Tuning an antibody against small, acid-soluble spore protein I

The starting design is an antibody Fv that sits against a mostly helical target, small, acid-soluble spore protein I from Bacilli incertae sedis. All structures and binding outcomes here come from computation, and none has been measured in the lab.

Target: MENISIRKYITDSFKGDNESEIKQAIDDTIKEGLEEALPGLGVFMEIIWNNASDELKKELLEILKAHLN

Starting design: VH: EVQLVESGGDLVKPGGSLKLSCAASGFTFDKPYDSWVRQTPDKRLEWVATIRYDGSRIYYPDTVKGRFTISRDNAKNTLYLQMSSLKSEDTAMYYCTRSVFSYERLILDMEYWGQGTSVTVSS VL: NIMMTQSPSSLAVSAGEKVTMNCKSSQSIKKILGGLGNVAWYQQKPGQSPKLLIYWTWARYSGVPDRFTGSGSGTDFTLTISSVQTEDLAVYYCHQLSSLSNQTFGGGTKLEIK

The two are predicted to dock like this:
Amino acid sequence: MENISIRKYITDSFKGDNESEIKQAIDDTIKEGLEEALPGLGVFMEIIWNNASDELKKELLEILKAHLN
Amino acid sequence: EVQLVESGGDLVKPGGSLKLSCAASGFTFDKPYDSWVRQTPDKRLEWVATIRYDGSRIYYPDTVKGRFTISRDNAKNTLYLQMSSLKSEDTAMYYCTRSVFSYERLILDMEYWGQGTSVTVSS
Amino acid sequence: NIMMTQSPSSLAVSAGEKVTMNCKSSQSIKKILGGLGNVAWYQQKPGQSPKLLIYWTWARYSGVPDRFTGSGSGTDFTLTISSVQTEDLAVYYCHQLSSLSNQTFGGGTKLEIK
Repeated sequence: MENISIRKYITDSFKGDNESEIKQAIDDTIKEGLEEALPGLGVFMEIIWNNASDELKKELLEILKAHLN
Repeated sequence: EVQLVESGGDLVKPGGSLKLSCAASGFTFDKPYDSWVRQTPDKRLEWVATIRYDGSRIYYPDTVKGRFTISRDNAKNTLYLQMSSLKSEDTAMYYCTRSVFSYERLILDMEYWGQGTSVTVSS
Repeated sequence: NIMMTQSPSSLAVSAGEKVTMNCKSSQSIKKILGGLGNVAWYQQKPGQSPKLLIYWTWARYSGVPDRFTGSGSGTDFTLTISSVQTEDLAVYYCHQLSSLSNQTFGGGTKLEIK
């Protein structure tokens, strides 16, 4: 049984989606609350982190720090 | 070789009860989602119940909610469907199914199917 | 509850022909992370249990030949067989999995080979 990479699944499934479609998928995933979906959110976070400016990363860290106290 | 084998199908009268079993073997990881799916005489497929491997999530459609109970015995690798208040529309071939989820695979669809066990509800 | 309507209900084609069958949902099927919000396709040959062909709307399950292609979005989904073989005689079912509590099969498309 061949495993498809979680990174490949996420990137191929959302290739060509606009920002509204991506936002809805994130929101709906969080609302569903299924633990099995967390790795998909992780792939999106990895994409954001690898492409974000230092200023954006700082803002993201401030949000995380404020809620991981 | 992975295998799912259903048993316990029978002829029962309306209002009766029946417990189906599904024996699982050959699986090397035990974090599945298991389901029951039935095929009615007109060949339509209907989802009946789903259970997470640890029992923490259980789902039913409204058509069977309150009458059917899905359960697992992980020590025996066996899935059950307890059916009560049976109606003629519950007549079907009942399949157990398994999806073997992992963080490297995001397949929650029904990967493995048994051969089915036949339930007839008739007076 | 999301209804899935398959068309055609049956069709007959010659071996080698291209086949397209459709599944239409009563509401938009919106994918989420984790593989939910997709359509799957199952094949049931005479006397056999259903077998998974396509998941995540487009992904072929292990061992499924390249002639099978899934596609679609929103309310409209298709299964295409690019060159039908005699062993493809079966009933084909679509299945939506919007969530683990919201799952629906279509009524099936029976494929016959002339």

HC and LC mark the antibody's heavy and light chains, each numbered sequentially. LC L33, in CDR-L1, nestles among target I10, F14, T29, G40, L41 and F44. Nearby, LC K31 pairs with target D17, and LC W56 and W58 rest on target Y9. HC R52 forms salt bridges with target E35 and E36, while CDR-H3 reaches target N3, I6, E36 and P39.

What happens with HC Y112→F and LC L33→W? Prediction: the pair is damaging, and the design cannot be placed reliably on the target. HC Y112 has no steady contact to lose, so the likelier cause is tryptophan crowding the hydrophobic site that leucine fills.

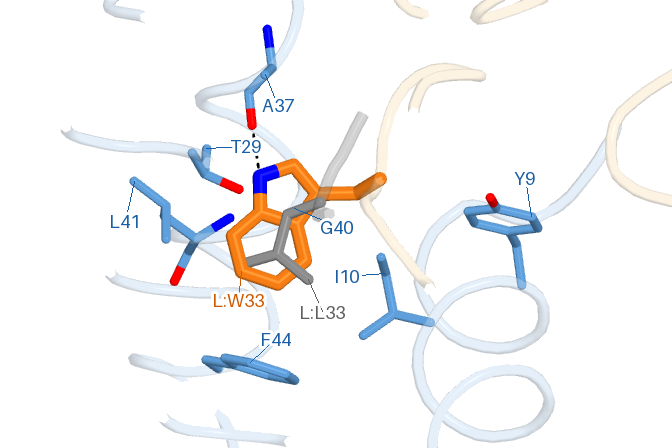
LC L33→W near target I10, F14, L41 and F44, with the old side chain gray, the new one orange and target residues blue. Only one of the repeated predictions is pictured each time, with dashes for its possible hydrogen bonds; only those that persist from model to model count as bonds in the text.

How about HC R52→Y with HC R105→D? Prediction: these mutations are damaging, leaving the pose uncertain. Tyrosine cannot replace the salt bridges from HC R52 to target E35 and E36, and aspartate reverses the charge of a residue lying against target N3.

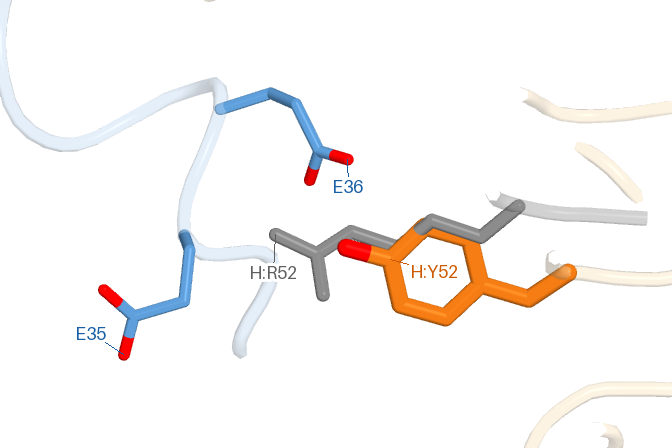
HC R52→Y beside target E35 and E36.

What if HC R105→D comes with HC E104→S? Prediction: the combination is tolerated, with no clear change. HC D105 only grazes target N3 and I4, but HC S104 gains a backbone hydrogen bond to target I6. Since aspartate is acceptable here, HC R52→Y looks the likelier cause of the previous setback. The starting design stays.

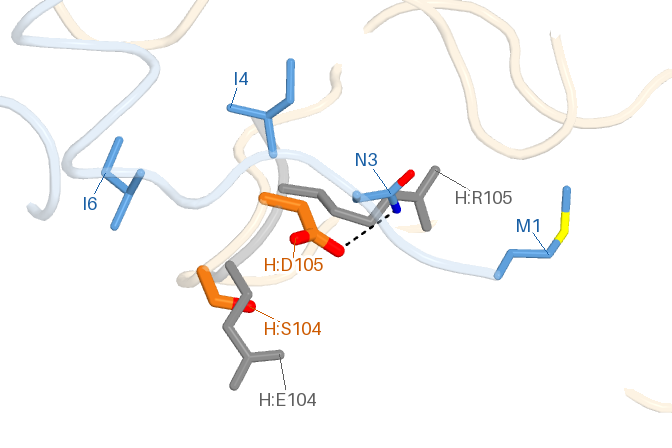
HC E104→S and R105→D near target N3, I4 and I6.

What do HC E104→M and LC L36→N do? Prediction: together they are damaging, and no dependable pose emerges. HC E104 only brushes the target's N-terminal stretch, while LC L36 leans on target E32. A polar asparagine may replace that packing poorly, but the cause is unclear.

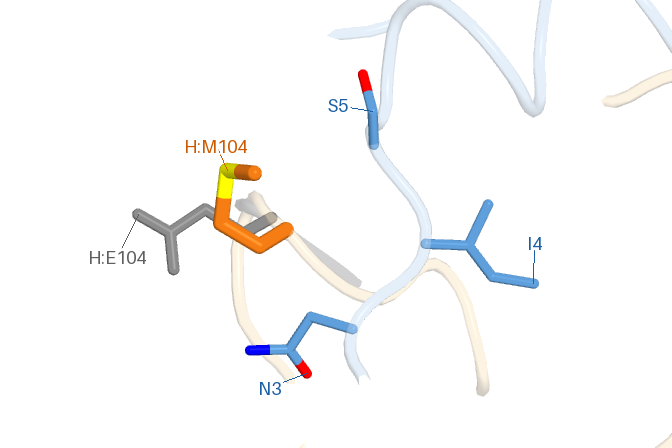
HC E104→M, overlaid on the earlier design's pose, near target N3, I4 and S5.

How do LC K30→R and LC I32→K fare? Prediction: this design is advantageous and becomes the best so far. Where LC K30 had no steady contact, arginine lies against target Q24 and forms a salt bridge with target D28. LC I32 offered only packing on target D28, T29 and E32. Lysine stays against D28, adds a salt bridge to E32 and hydrogen-bonds through its backbone to target Y9. Positive charge seems to suit this acidic helix face, though the credit cannot be divided.

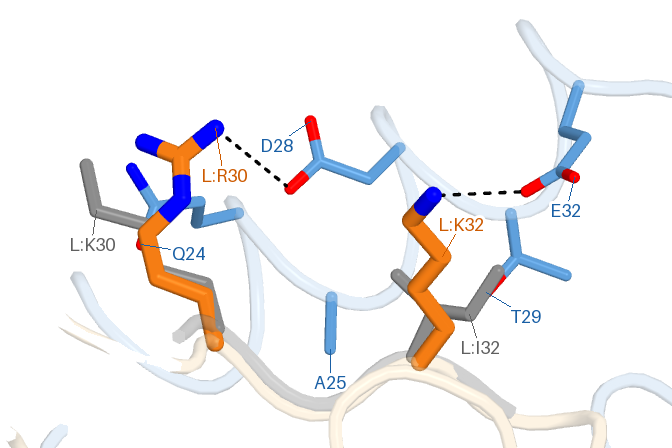
LC I32→K and K30→R facing target Q24, D28, T29 and E32.

What about LC K31→Y with LC G35→S? Prediction: the effect is severely damaging, with no settled pose. LC K31 pairs with target D17, hydrogen-bonds to the backbone of target S13 and lies along target F14. Tyrosine gives up the charge, while serine may restrict the loop where glycine allowed it to bend.

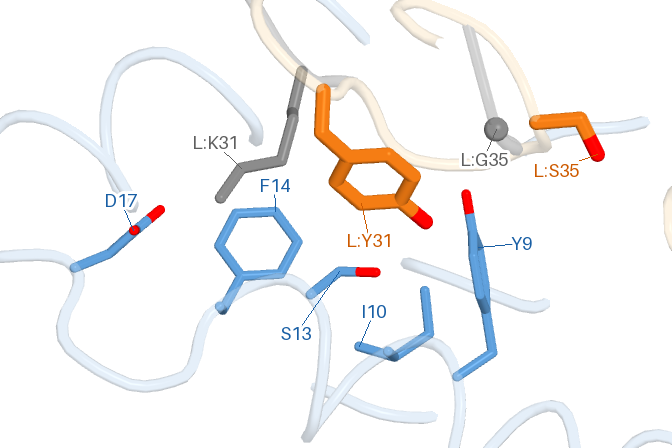
LC K31→Y and G35→S near target Y9, S13, F14 and D17.

How does the design respond to HC R52→K and LC G35→V? Prediction: the mutations are damaging. Lysine keeps the charge but loses the salt bridge to target E36, perhaps because it is shorter than arginine. LC V35 presses on target Y9, which glycine hardly reached, but LC K32 and W58 lose their contacts with that ring.

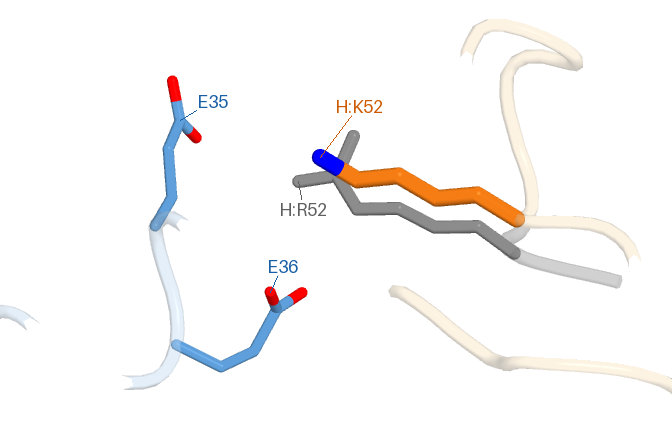
HC R52→K beside target E35 and E36.

What follows from HC E104→S and LC L36→A? Prediction: this pairing is damaging. In the best design so far, HC E104 has a backbone hydrogen bond to target I6. It disappears here, as does the bond from LC K31 to target S13. Position LC 36 makes little contact either way. Serine accompanied a gain of the I6 bond earlier, so its effect seems to depend on context.

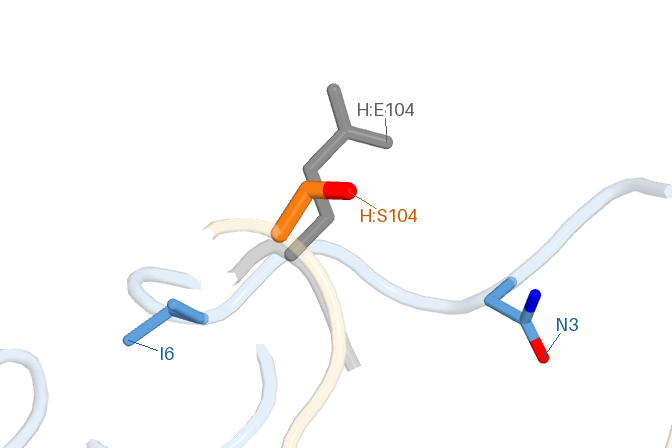
HC E104→S near target N3 and I6.

What about HC R105→K with LC G34→E? Prediction: the change is advantageous, and both mutations carry forward. HC K105 gives up arginine's contact with target N3. LC E34 spreads against target L34, E36 and A37, where glycine only skimmed A37, and LC Y55 gains a hydrogen bond to target Y9. Some neighboring contacts fade. With no new salt bridge, any benefit from glutamate probably lies in packing.

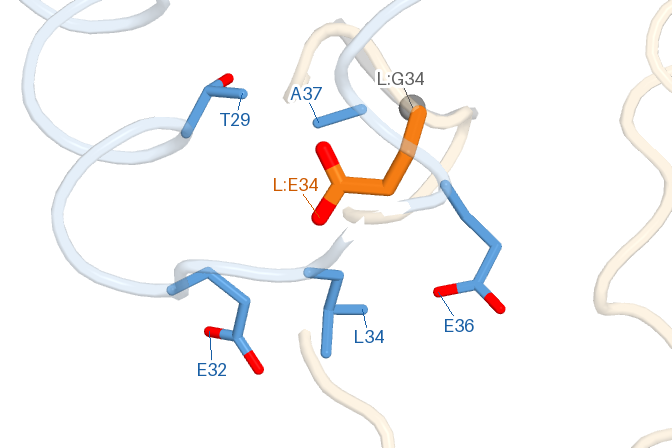
LC G34→E near target L34, E36 and A37.

How do LC L33→P and LC L100→V turn out? Prediction: they are strongly damaging. Proline still meets target T29, G40, L41 and F44, but loses target I10 and F14 and the backbone hydrogen bond to T29. Valine falls short of target L34, which LC L100 covered. Both sites appear to benefit from leucine's reach.

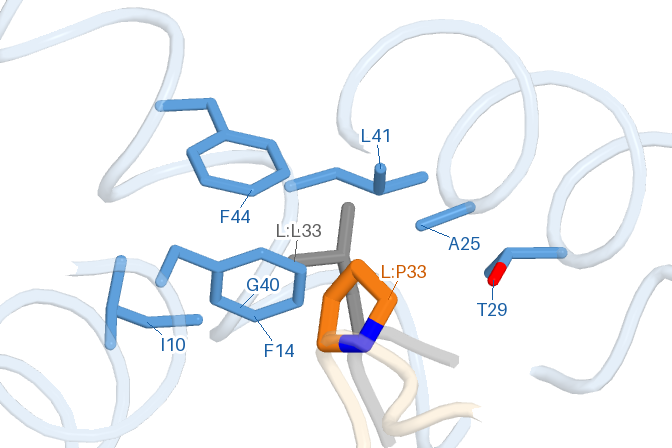
LC L33→P among target I10, F14, T29, L41 and F44.

What happens with HC L106→F and LC R30→K? Prediction: both together are tolerated, without enough gain to be kept. Phenylalanine holds on to target I6 and trades target P39 for E36. Lysine rests on target Q24 as arginine does. Each mutation preserves the side chain's general character, which may explain the even result.

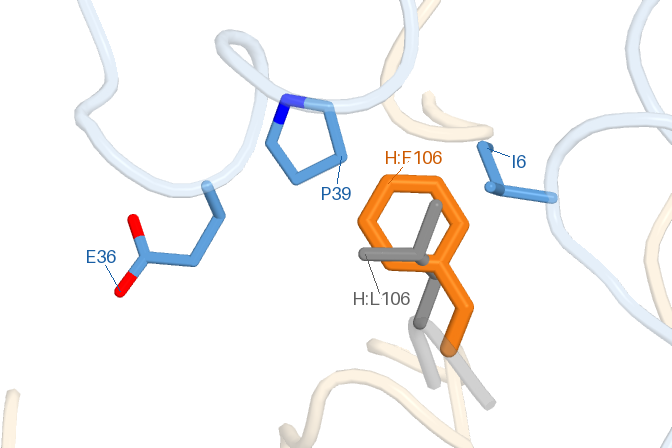
HC L106→F near target I6, E36 and P39.

And LC R30→Q with LC S99→D? Prediction: the outcome is damaging. Glutamine mostly lets go of target Q24, and aspartate sets a negative charge close to target E32, which serine only grazed. Both mutations make the antibody less positive opposite an acidic surface, a plausible reason for the loss.

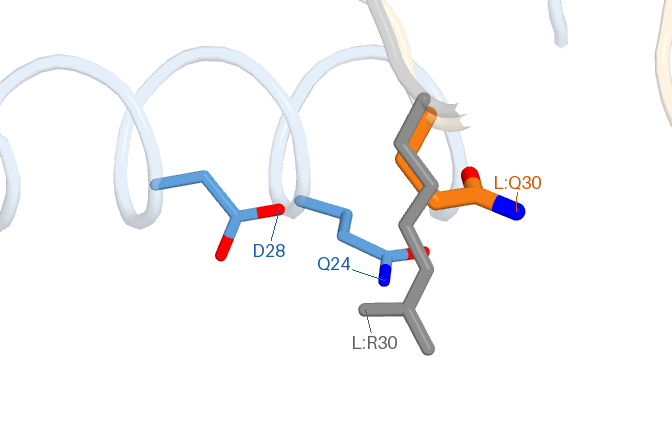
LC R30→Q near target Q24 and D28.

What do LC Y55→M and LC S62→Y bring? Prediction: they are advantageous, giving a new best design so far. At framework position LC 55, methionine exchanges tyrosine's packing and hydrogen bond with target Y9 for contact with target I4. LC S62 had no steady partner, but tyrosine reaches I4 and hydrogen-bonds to target E2. HC K105 and I107 also close around I4, and HC E104 regains its backbone bond to target I6. Enclosing the hydrophobic I4 with both chains probably outweighs the lost contacts.

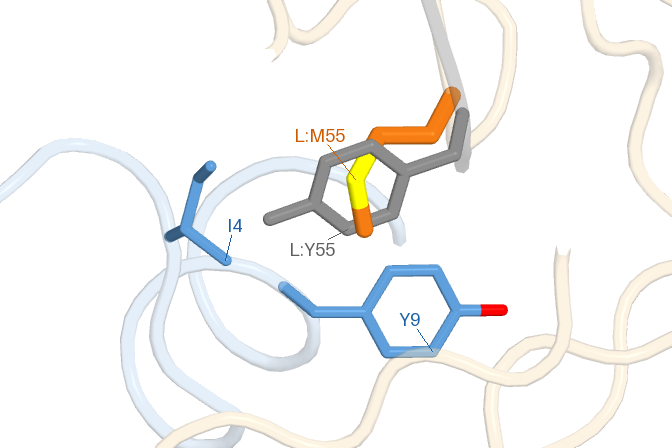
LC Y55→M near target I4 and Y9.

How about HC E104→I with LC K31→Q? Prediction: this design is badly damaging, and its pose becomes unreliable. Glutamine can hydrogen-bond but cannot form the salt bridge to target D17. Isoleucine might also disturb the CDR-H3 backbone beside target I6. Both replacements of LC K31 accompany large losses, which suggests the lysine matters, although neither is tested alone.

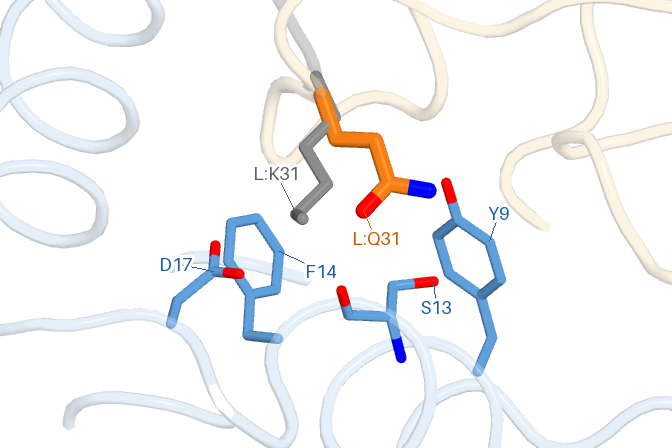
LC K31→Q near target S13, F14 and D17.

What comes of HC F101→Y and LC E34→Y? Prediction: the pair is highly damaging. HC Y101 sits on target E36 as phenylalanine did, and LC Y34 adds target T29 and L34 to glutamate's contact with A37. However, LC K32 loses target T29 and HC I107 loses target I4. The bulky ring may displace its neighbors, but the contacts hardly explain so large a drop.

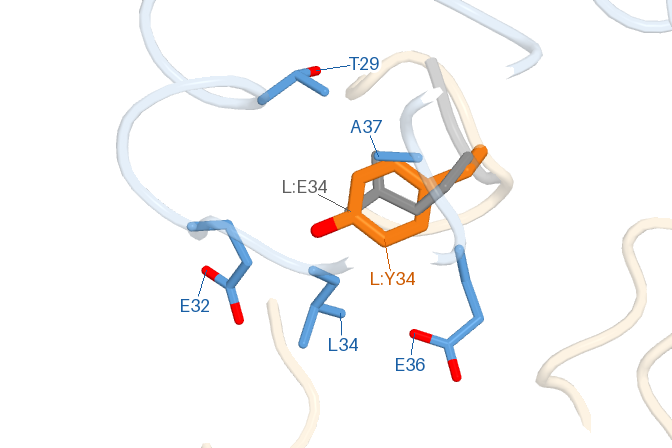
LC E34→Y near target T29, L34 and A37.

What if HC L106→F joins LC K32→F? Prediction: the combination is very damaging. LC F32 covers target D28, T29 and E32, but lacks the salt bridge to E32 and the backbone bond to target Y9. HC F106 keeps target I6 and trades E36 for Y9 and P39. Meanwhile, HC E104, K105 and I107 lose their hold on target I6 and I4.

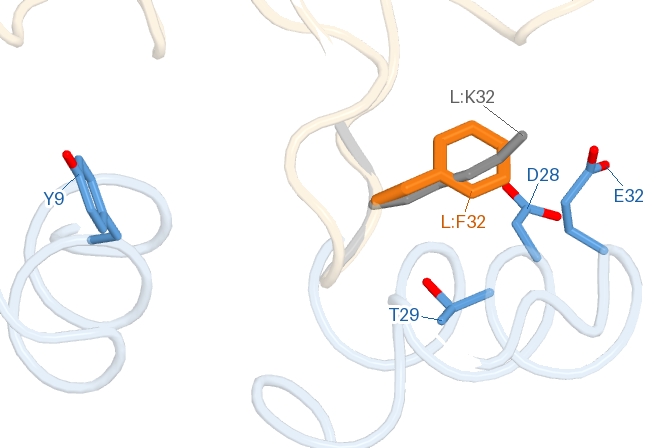
LC K32→F facing target Y9, D28, T29 and E32.

And HC L106→F with LC R30→N? Prediction: this is damaging too, though less so. Asparagine, like arginine at this stage, only skims target Q24 and D28. The same CDR-H3 contacts vanish again, suggesting that phenylalanine, acceptable earlier, fits poorly once the loop closes around target I4. The steeper fall with LC K32→F points to the value of that lysine.

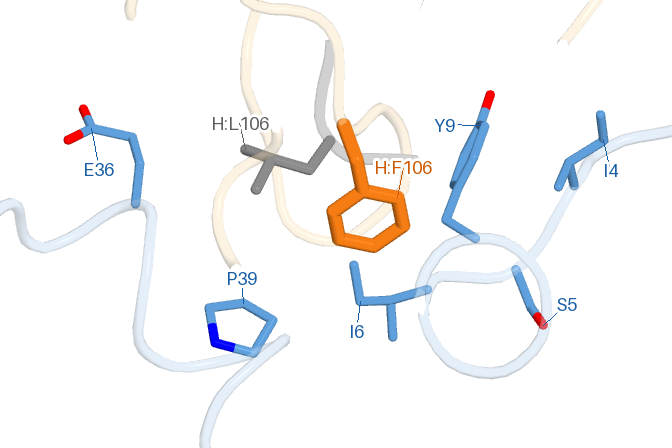
HC L106→F near target I4, I6, Y9 and P39.

The best design overall carries HC R105→K and LC K30→R, I32→K, G34→E, Y55→M and S62→Y. It is predicted to bind far better than the starting design, with a confidently modelled interface.

Final design: VH: EVQLVESGGDLVKPGGSLKLSCAASGFTFDKPYDSWVRQTPDKRLEWVATIRYDGSRIYYPDTVKGRFTISRDNAKNTLYLQMSSLKSEDTAMYYCTRSVFSYEKLILDMEYWGQGTSVTVSS VL: NIMMTQSPSSLAVSAGEKVTMNCKSSQSIRKKLEGLGNVAWYQQKPGQSPKLLIMWTWARYYGVPDRFTGSGSGTDFTLTISSVQTEDLAVYYCHQLSSLSNQTFGGGTKLEIK

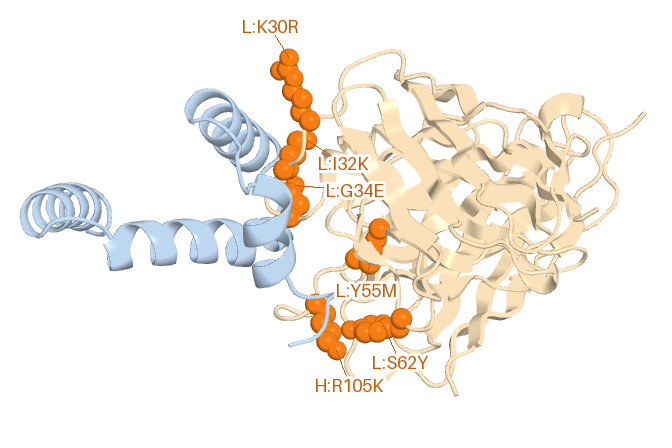
The final complex, with the target pale blue, the antibody pale orange and the side chains that differ from the start as orange spheres.

So what does this target want? Because the mutations come in pairs, each lesson is an inference. The predictions favor a leucine at LC 33 in the hydrophobic site around target I10, F14, L41 and F44, with positive charges facing the surrounding acids: LC K31 for target D17, LC K32 for target E32, HC R52 for target E36, and arginine or lysine at LC 30 near target D28. They also favor enclosing target I4 with LC M55, LC Y62 and CDR-H3, while keeping leucines at HC 106 and LC 100 against target I6 and L34.

The predictions argue against removing those positive charges, adding an acid at LC 99 beside target E32, or replacing LC G35. They also discourage proline at LC 33 and aromatic rings at LC 31 through 34, where added bulk, even when it adds contacts, accompanies weaker predicted binding.